The starting design was a nanobody directed at an HTH luxR-type domain-containing protein from Slackia equolifaciens. Every structure and binding outcome described here was predicted by computer, and none was measured in an assay.

Target sequence: MPPNDNQQTRSEMDKTASPKDYVDVIGARSEILAEECGLSPREAEIVALIARGRTLKSISEELYISMNTVKTHVSHVYQKCDVHTREELIGLVENTKGV

Starting nanobody: QVQLVETGGGLVQAGGSLRLSCVASGGTISDYTMGWFRQAPGKERDFVAGIYVSDGDTYYQDSVKGRFTISRDNAKNTVYLQMNSLKPEDTAVYYCKASLDIDPASIPSEGVWGRGTLVTVSS

Backbone model:
Amino acid sequence: MPPNDNQQTRSEMDKTASPKDYVDVIGARSEILAEECGLSPREAEIVALIARGRTLKSISEELYISMNTVKTHVSHVYQKCDVHTREELIGLVENTKGV
Amino acid sequence: QVQLVETGGGLVQAGGSLRLSCVASGGTISDYTMGWFRQAPGKERDFVAGIYVSDGDTYYQDSVKGRFTISRDNAKNTVYLQMNSLKPEDTAVYYCKASLDIDPASIPSEGVWGRGTLVTVSS
Repeated sequence: MPPNDNQQTRSEMDKTASPKDYVDVIGARSEILAEECGLSPREAEIVALIARGRTLKSISEELYISMNTVKTHVSHVYQKCDVHTREELIGLVENTKGV
Repeated sequence: QVQLVETGGGLVQAGGSLRLSCVASGGTISDYTMGWFRQAPGKERDFVAGIYVSDGDTYYQDSVKGRFTISRDNAKNTVYLQMNSLKPEDTAVYYCKASLDIDPASIPSEGVWGRGTLVTVSS
């Protein structure tokens, strides 16, 4: 049984961690921001991917949409959230409360 | 992290042509929005041309449209700026930029820049 003693040597309370270790903070904040800014579901997905550091190319590949569609969605996100750069958008997500 | 090196600058007479190269290492250009900027003495660094390397879409400052062409060669991990019909007001240090931002004309703090290459256009 115990040989989750690895848990003991590494099981500072933090490592066996509360359920909060499973909270997708970026995803949750992105959803709240999407509601606040009136983003479509696809725009909300793109915001979350941007906040996780994905490139435009990888977003296109992951969502199976064209680069032109990604550019259009990101442009609309910038407009709806009143930001002008990727850095500003990421900051807005990070500052969104509720999680 | 990607590193960028510009080459191809030099002295040319008005009406002449130059081709600048921006070779990337430590990263793949198709992951980025790439662009050329220039800075003349006493001026801010200004956007010249940009490209979404993954699909090849290009964008140009109005003053260079029709004279300059940005292009890419993914196999050489290189972006080019072909400059034709050069004018003395094109004289500047030209910088290559790589960025994850959608706007090719932005100057984001996370952007990567080359060291620049000087272009001098004499009248």

Residues are numbered sequentially along each chain, without an antibody numbering scheme. The nanobody sat on a largely helical surface. In CDR1, Ser30 hydrogen-bonded to target Lys57. In CDR2, Ser54 lay against that lysine, Tyr52 rested on target Lys71, and Asp55 and Asp57 formed salt bridges with Lys71. CDR3 set Ile102 against a hydrophobic patch of target Leu56, Val74 and Tyr78, while Leu100, Asp101 and Ser109 reached the target's Thr85 to Glu87 stretch. Each trial made its swaps in the best nanobody so far, called the reference, and was compared with it.

Trial 1 was p.Tyr52Leu + p.Leu100His + p.Asp101Ser. Tyr52 had rested on target Lys71, Leu100 had touched target Thr55 and Arg86, and Asp101 had hydrogen-bonded to the target's Tyr78 and Arg86 backbone. Computed binding went down sharply, and no reliable pose emerged. Serine is probably too short to replace the aspartate's hydrogen bonds, although any of the swaps could have contributed.

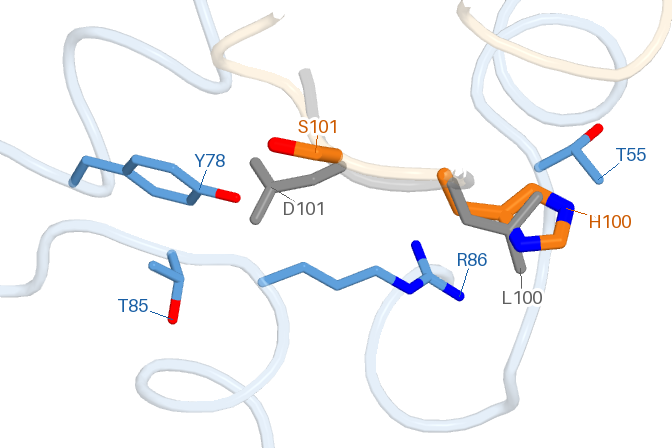
p.Asp101Ser + p.Leu100His overlaid on the reference pose near target Tyr78 and Arg86, with old side chains gray, new ones orange and target residues blue. In every panel, a dashed line is a polar contact in that particular model; the text goes by what most predictions agree on, which may be fewer bonds.

Trial 2, p.Asp31Arg + p.Asp55Ser + p.Asp57Leu, replaced an aspartate that grazed target Thr55 and Lys57, along with those paired with target Lys71. Predicted binding was far weaker, with no dependable placement. Stripping negative charge from loops that faced lysines, and adding a positive one, plausibly spoiled the electrostatic match.

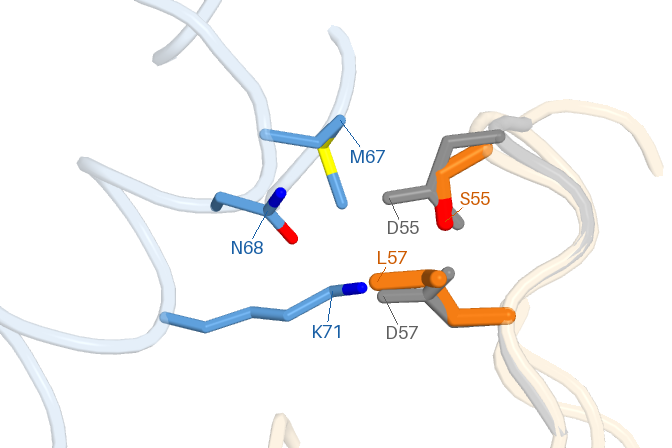
p.Asp55Ser + p.Asp57Leu on the reference pose, beside target Met67, Asn68 and Lys71.

Trial 3 combined p.Tyr52Phe + p.Ile102Val + p.Asp103Asn. Tyr52 had lain on target Lys71 and Ile102 on the hydrophobic patch, while Asp103 had no persistent contact. The variant outperformed the reference in silico and replaced it. Phe52 now reached target Leu56 as well as Lys71, and Val102 added Lys71 to its patch contacts. Dropping a hydroxyl and a methyl group may have let the loops nestle closer, though Asn103, still off the target, could also have mattered.

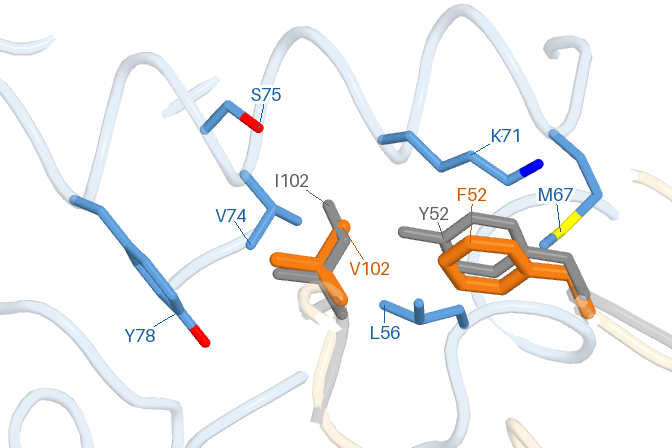
p.Ile102Val + p.Tyr52Phe among target Leu56, Lys71, Val74 and Tyr78.

In trial 4, p.Asp57Trp + p.Leu100Trp + p.Val102Ile altered a salt-bridge partner of target Lys71, the leucine against target Thr55 and Arg86, and the valine on the patch. Predicted affinity was much lower, and the binding mode was unresolved. Isoleucine had fitted in the starting design, so the bulky tryptophans and the lost charge were likelier causes.

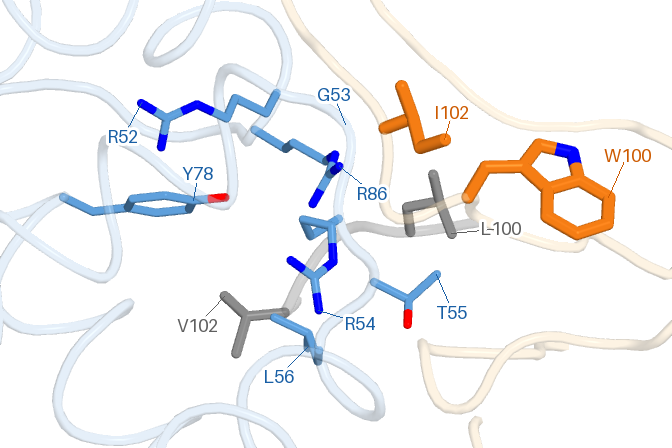
p.Val102Ile + p.Leu100Trp superimposed on the reference pose near target Thr55, Leu56, Tyr78 and Arg86.

Trial 5 made p.Ser54Arg + p.Asp57Glu + p.Val102Ile, where Ser54 had touched target Lys57, Asp57 had paired with target Lys71, and Val102 had covered the patch. The variant underperformed heavily in silico and could not be placed with certainty. Arginine beside Lys57 would invite repulsion, and glutamate's extra length may have misplaced its charge.

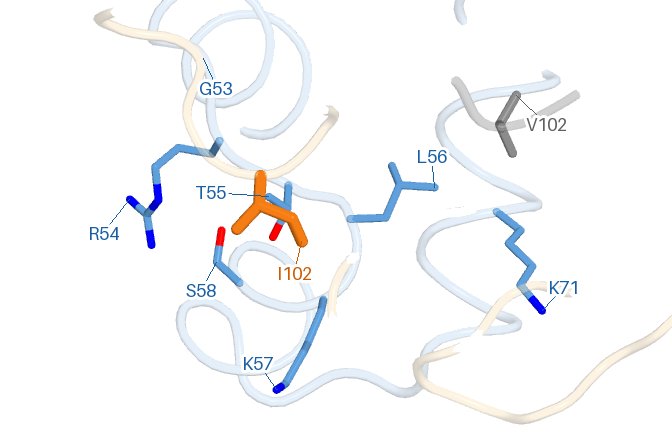
p.Val102Ile on the reference pose, with target Leu56, Lys57 and Lys71.

Trial 6, p.Phe52Met + p.Ser54Arg + p.Asp55Glu, stayed within CDR2. The old residues had contacted, in order, the target's Leu56 and Lys71, its Lys57, and its Met67 and Lys71. Computed binding fell steeply, leaving no trustworthy pose. Arg54 was again a suspect, as was trading a rigid ring for flexible methionine.

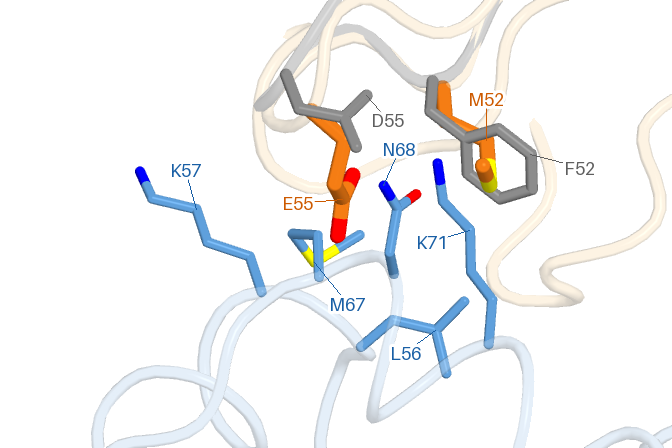
p.Asp55Glu + p.Phe52Met overlaid on the reference pose near target Leu56, Met67 and Lys71.

Trial 7 paired p.Phe52Tyr + p.Asp101Gln, changing the ring on target Leu56 and Lys71 and the aspartate bonded to target Tyr78 and Arg86. Predicted binding was much weaker, and the complex was uncertain. Because the starting design had accommodated Tyr52, suspicion fell mainly on glutamine, which is longer than aspartate and uncharged.

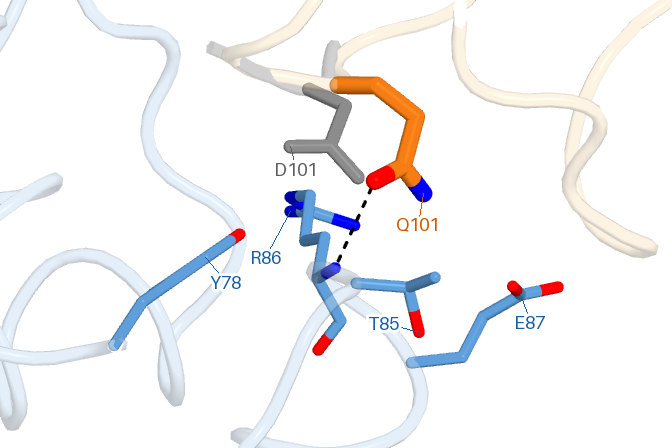
p.Asp101Gln beside target Tyr78, Thr85, Arg86 and Glu87.

Trial 8 was p.Ser30Asp + p.Tyr59Glu + p.Leu100Gln. Ser30 had hydrogen-bonded to target Lys57, Tyr59 had brushed target Lys71, and Leu100 had leaned on target Thr55 and Arg86. Computed binding went up, making this the reference. Gln100 lay against Arg86 and hydrogen-bonded to it, whereas Asp30 only skimmed Lys57 and Glu59 made no lasting contact. Elsewhere, binder Asp31 settled against Lys57 and Pro108 against target Glu87, while Asp55 left target Met67. The new hydrogen bond or the added negative charge near the lysines may have helped, but their effects could not be separated.

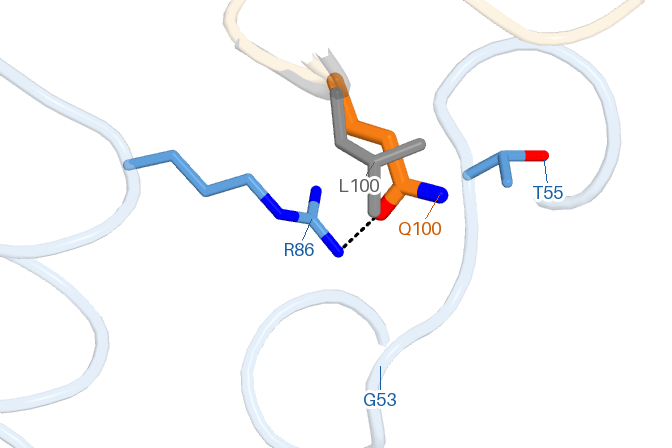
p.Leu100Gln with target Gly53, Thr55 and Arg86.

In trial 9, p.Glu59Tyr + p.Pro108Arg reverted a residue that stood clear of the target and replaced the proline on target Glu87. Predicted affinity was higher, and both swaps were carried forward. Arg108 formed a salt bridge with target Glu88, the likeliest source of the gain, since Tyr59 made no steady contact. CDR3 also shifted: Gln100 lost its hydrogen bond, Ser109 traded its bond to Glu87 for contact with target Thr85, and Asp101 came near the like-charged Glu87.

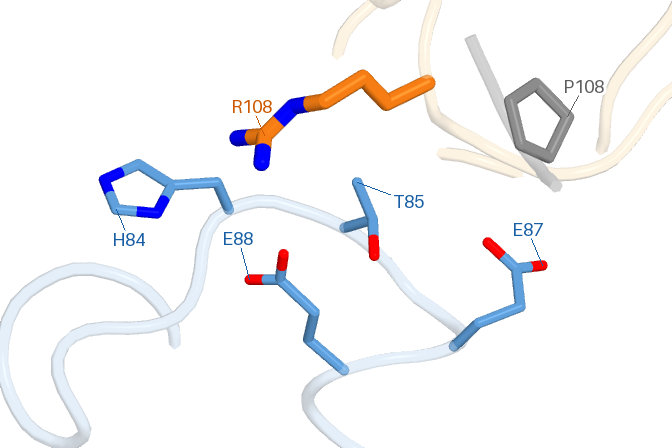
p.Pro108Arg near target His84, Thr85, Glu87 and Glu88.

Trial 10 introduced p.Asp30Arg + p.Ser54Asn + p.Asp101Ser. Asp30 had by then no stable contact, Ser54 had touched target Lys57, and Asp101 had held target Tyr78 and the Arg86 backbone. Computed binding dropped a long way, without a credible pose. Any relief from removing an acid near target Glu87 was apparently outweighed, perhaps by lost hydrogen bonds or by arginine near Lys57.

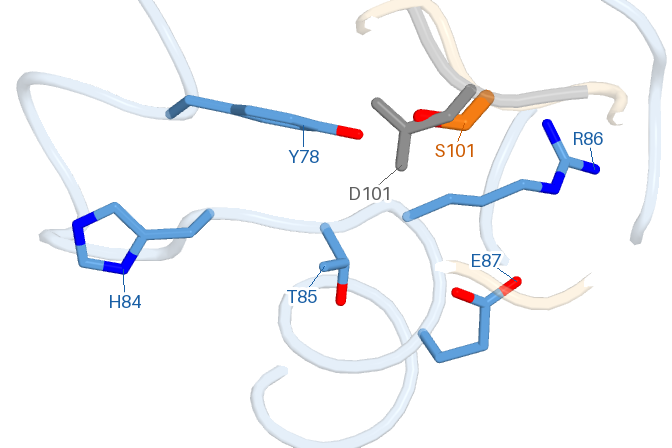
p.Asp101Ser on the reference pose, among target Tyr78, Thr85, Arg86 and Glu87.

Trial 11, p.Ser54Val + p.Asp101Tyr, revisited the serine on target Lys57 and the aspartate between target Tyr78 and Arg86. The variant greatly underperformed in silico, and its position was undetermined. A large ring probably could not fit where a compact carboxylate had accepted hydrogen bonds, and branched valine may have crowded Lys57.

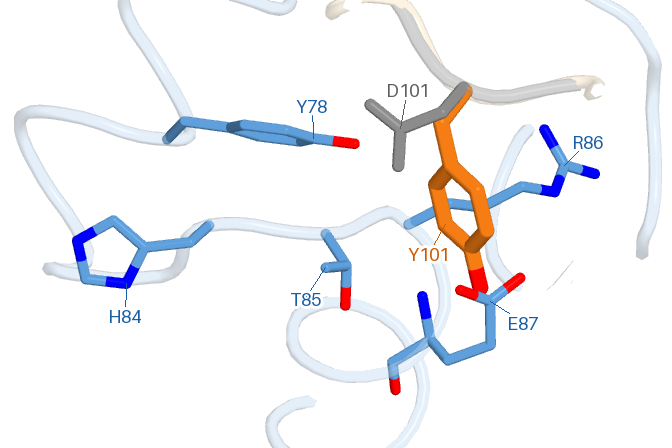
p.Asp101Tyr superimposed on the reference pose near target Tyr78, Thr85 and Arg86.

Trial 12 tested p.Phe52Asp + p.Val102Tyr + p.Ser109Lys. Phe52 and Val102 had shared target Leu56 and Lys71, and Ser109 had touched target Thr85. Predicted affinity was far lower. Asp52 gained a salt bridge to Lys71, Tyr102 extended to target Ser75, Lys109 stayed on Thr85, and binder Asp30 paired with target Lys57. However, neither Asp52 nor Tyr102 touched Leu56, and binder Glu110 lost a backbone hydrogen bond to target Glu87. New salt bridges seemingly could not make up for the disturbed hydrophobic center.

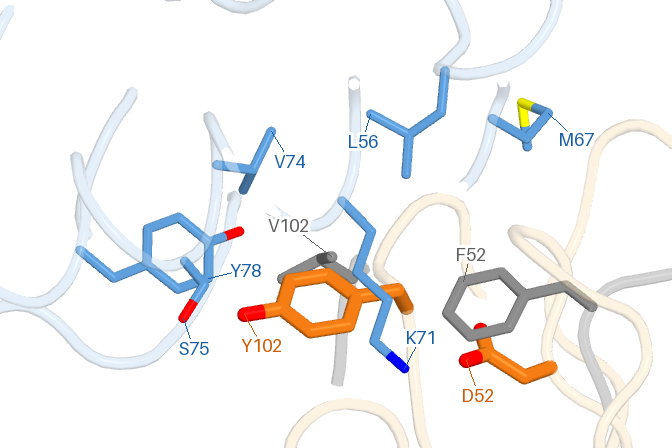
p.Val102Tyr + p.Phe52Asp with target Leu56, Lys71, Val74, Ser75 and Tyr78.

Trial 13 was p.Asp31Gln + p.Gln100Leu. Asp31 had lain against target Thr55 and formed a salt bridge with target Lys57, and Gln100 had rested on target Arg86. Predicted binding was essentially unchanged, and the reference stayed. Gln31 exchanged the salt bridge for a hydrogen bond to Thr55, while Leu100 kept the Arg86 contact. Both positions appeared tolerant, although opposing effects could have cancelled.

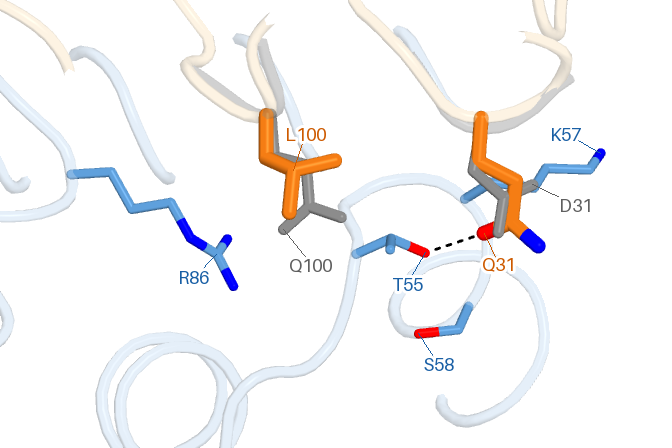
p.Asp31Gln + p.Gln100Leu beside target Thr55, Lys57 and Arg86.

In trial 14, p.Asp55Tyr + p.Asp101Asn + p.Ser106His changed the aspartate on target Met67 and Lys71, the one bonded to target Tyr78 and Arg86, and a serine grazing target His84 and Thr85. Computed binding went far down, and no convincing pose was found. Asparagine keeps aspartate's shape, so charge may matter at 101, but losing Asp55's salt bridge could equally explain the result.

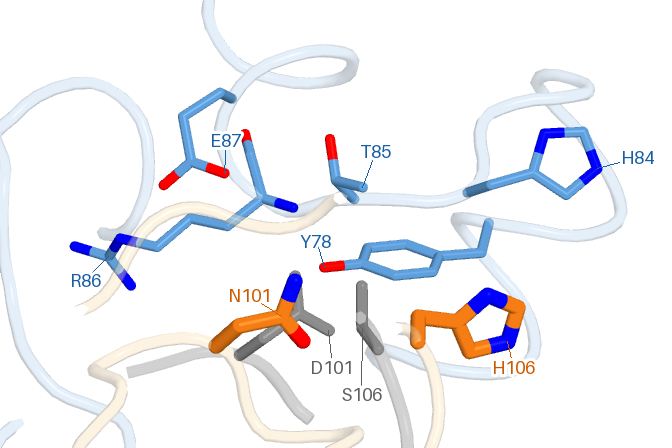
p.Asp101Asn + p.Ser106His overlaid on the reference pose near target Tyr78, His84, Thr85 and Arg86.

Trial 15 combined p.Asp55Trp + p.Gln100Glu + p.Asp101Trp, at residues that had engaged the target's Met67 and Lys71, its Arg86, and its Tyr78 and Arg86 backbone, respectively. Predicted binding was drastically weaker, with no settled arrangement. Whatever glutamate offered Arg86 was probably overwhelmed by putting tryptophans into tight polar sites.

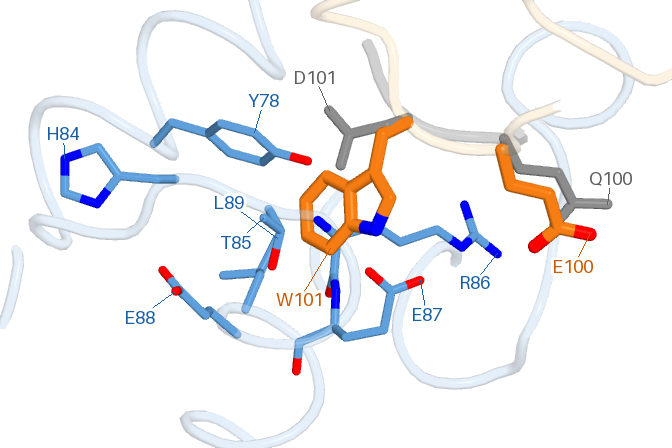
p.Asp101Trp + p.Gln100Glu on the reference pose, by target Tyr78, Arg86 and Glu87.

Trial 16, p.Phe52Val + p.Asp57Asn + p.Arg108Ala, replaced the ring on target Leu56 and Lys71 and the salt-bridge partners of target Lys71 and Glu88. The variant underperformed by a wide margin in silico. Val52 and Ala108 hardly reached the target, Asn57 hydrogen-bonded to target Asn68 instead, and binder Val102 slipped off target Tyr78. New links from binder Asp30 to target Lys57 and from binder Tyr59 to Lys71 apparently did not repay the lost packing and charge pairs.

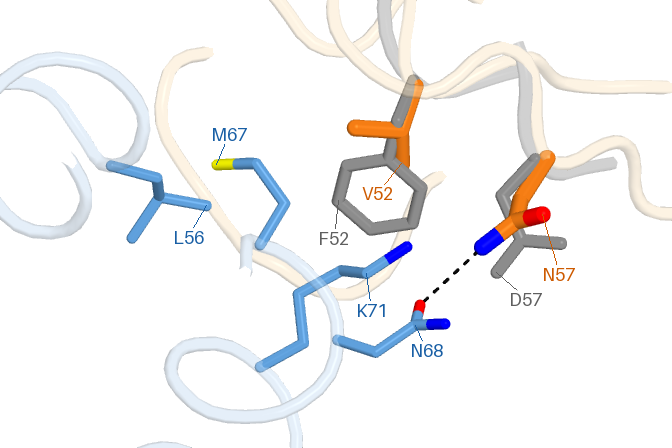
p.Phe52Val + p.Asp57Asn among target Leu56, Met67, Asn68 and Lys71.

Trial 17 made p.Ser54Asp + p.Glu110His. Ser54 had touched target Lys57, and Glu110 had formed a backbone hydrogen bond with target Glu87 despite their like charges. Predicted affinity was lower. Yet Asp54 gained a salt bridge to Lys57, and His110 kept the hydrogen bond without the repulsion, so the contacts did not explain this outcome.

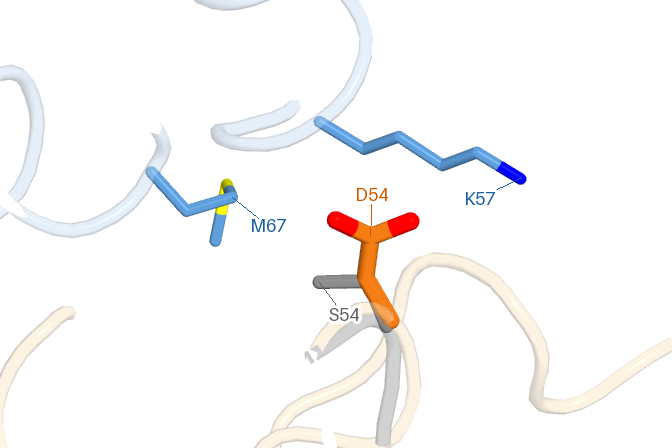
p.Ser54Asp beside target Lys57 and Met67.

In trial 18, p.Phe52Tyr + p.Val102Ile + p.Arg108Asn restored the starting residues at the positions sharing target Leu56 and replaced the arginine paired with target Glu88. Computed binding went down. Ile102 kept valine's contacts, but Tyr52 no longer reached Leu56, and Asn108 merely brushed target Thr85. The missing ring contact and salt bridge were both plausible causes.

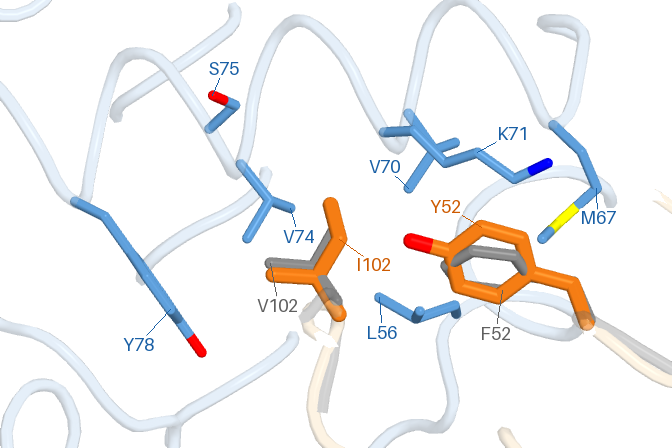
p.Val102Ile + p.Phe52Tyr with target Leu56, Lys71, Val74 and Tyr78.

Trial 19 was p.Ser54Ile + p.Asp55Glu + p.Ser109Leu, at residues that had touched the target's Lys57, its Met67 and Lys71, and its Thr85, respectively. Predicted binding was far weaker, and no pose could be trusted. Every swap enlarged a side chain at the interface, so crowding was a reasonable guess.

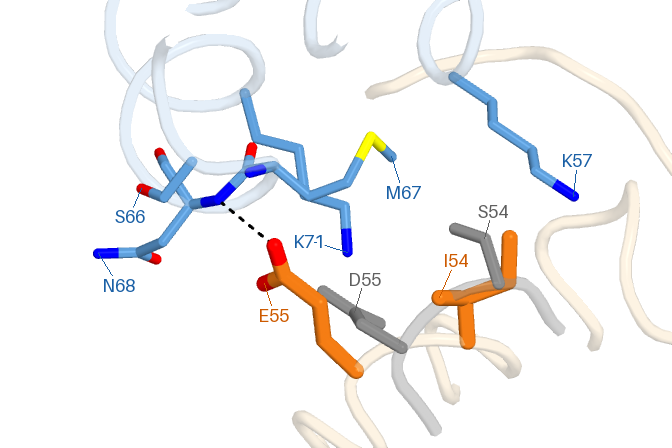
p.Asp55Glu + p.Ser54Ile overlaid on the reference pose near target Lys57, Met67 and Lys71.

The best design overall came from trial 9. It differed from the start by p.Ser30Asp + p.Tyr52Phe + p.Leu100Gln + p.Ile102Val + p.Asp103Asn + p.Pro108Arg. Its predicted binding was far stronger than the starting design's, and its interface was modelled with confidence.

Final nanobody: QVQLVETGGGLVQAGGSLRLSCVASGGTIDDYTMGWFRQAPGKERDFVAGIFVSDGDTYYQDSVKGRFTISRDNAKNTVYLQMNSLKPEDTAVYYCKASQDVNPASIRSEGVWGRGTLVTVSS

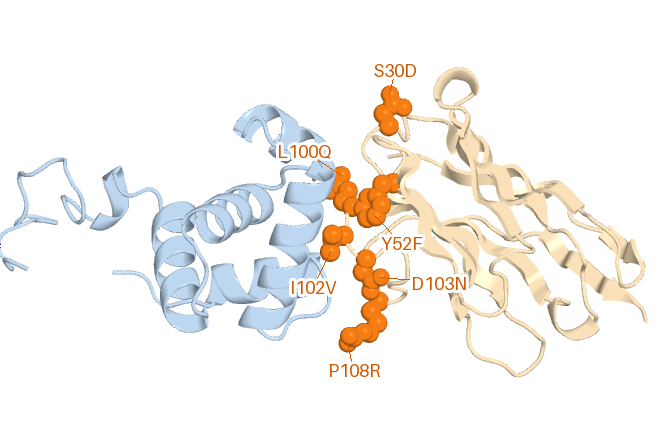
The whole final complex, with the target pale blue, the binder pale orange and side chains that differ from the start as orange spheres.

The predictions favored a compact hydrophobic center surrounded by matched charges, though swaps always came in groups and individual roles remained inferences. At the center, binder Phe52 and Val102 covered target Leu56 and the neighboring surface of Lys71, Val74 and Tyr78. Around them, the preferred residues were short acids at binder positions 55 and 57 for target Lys71, aspartate at 101 for the target's Tyr78 and Arg86 backbone, a small serine at 54 beside target Lys57, and arginine at 108 for target Glu88. Binder positions 31 and 100 allowed some latitude.

The predictions disfavored replacing Asp55, Asp57 or Asp101, even with close relatives, as well as enlarging Ser54, losing the ring at 52, putting a bulky residue at 102, or facing the target's lysines with arginine. An extra salt bridge did not by itself ensure stronger computed binding, and the favored designs kept both the hydrophobic center and the aspartates around it intact.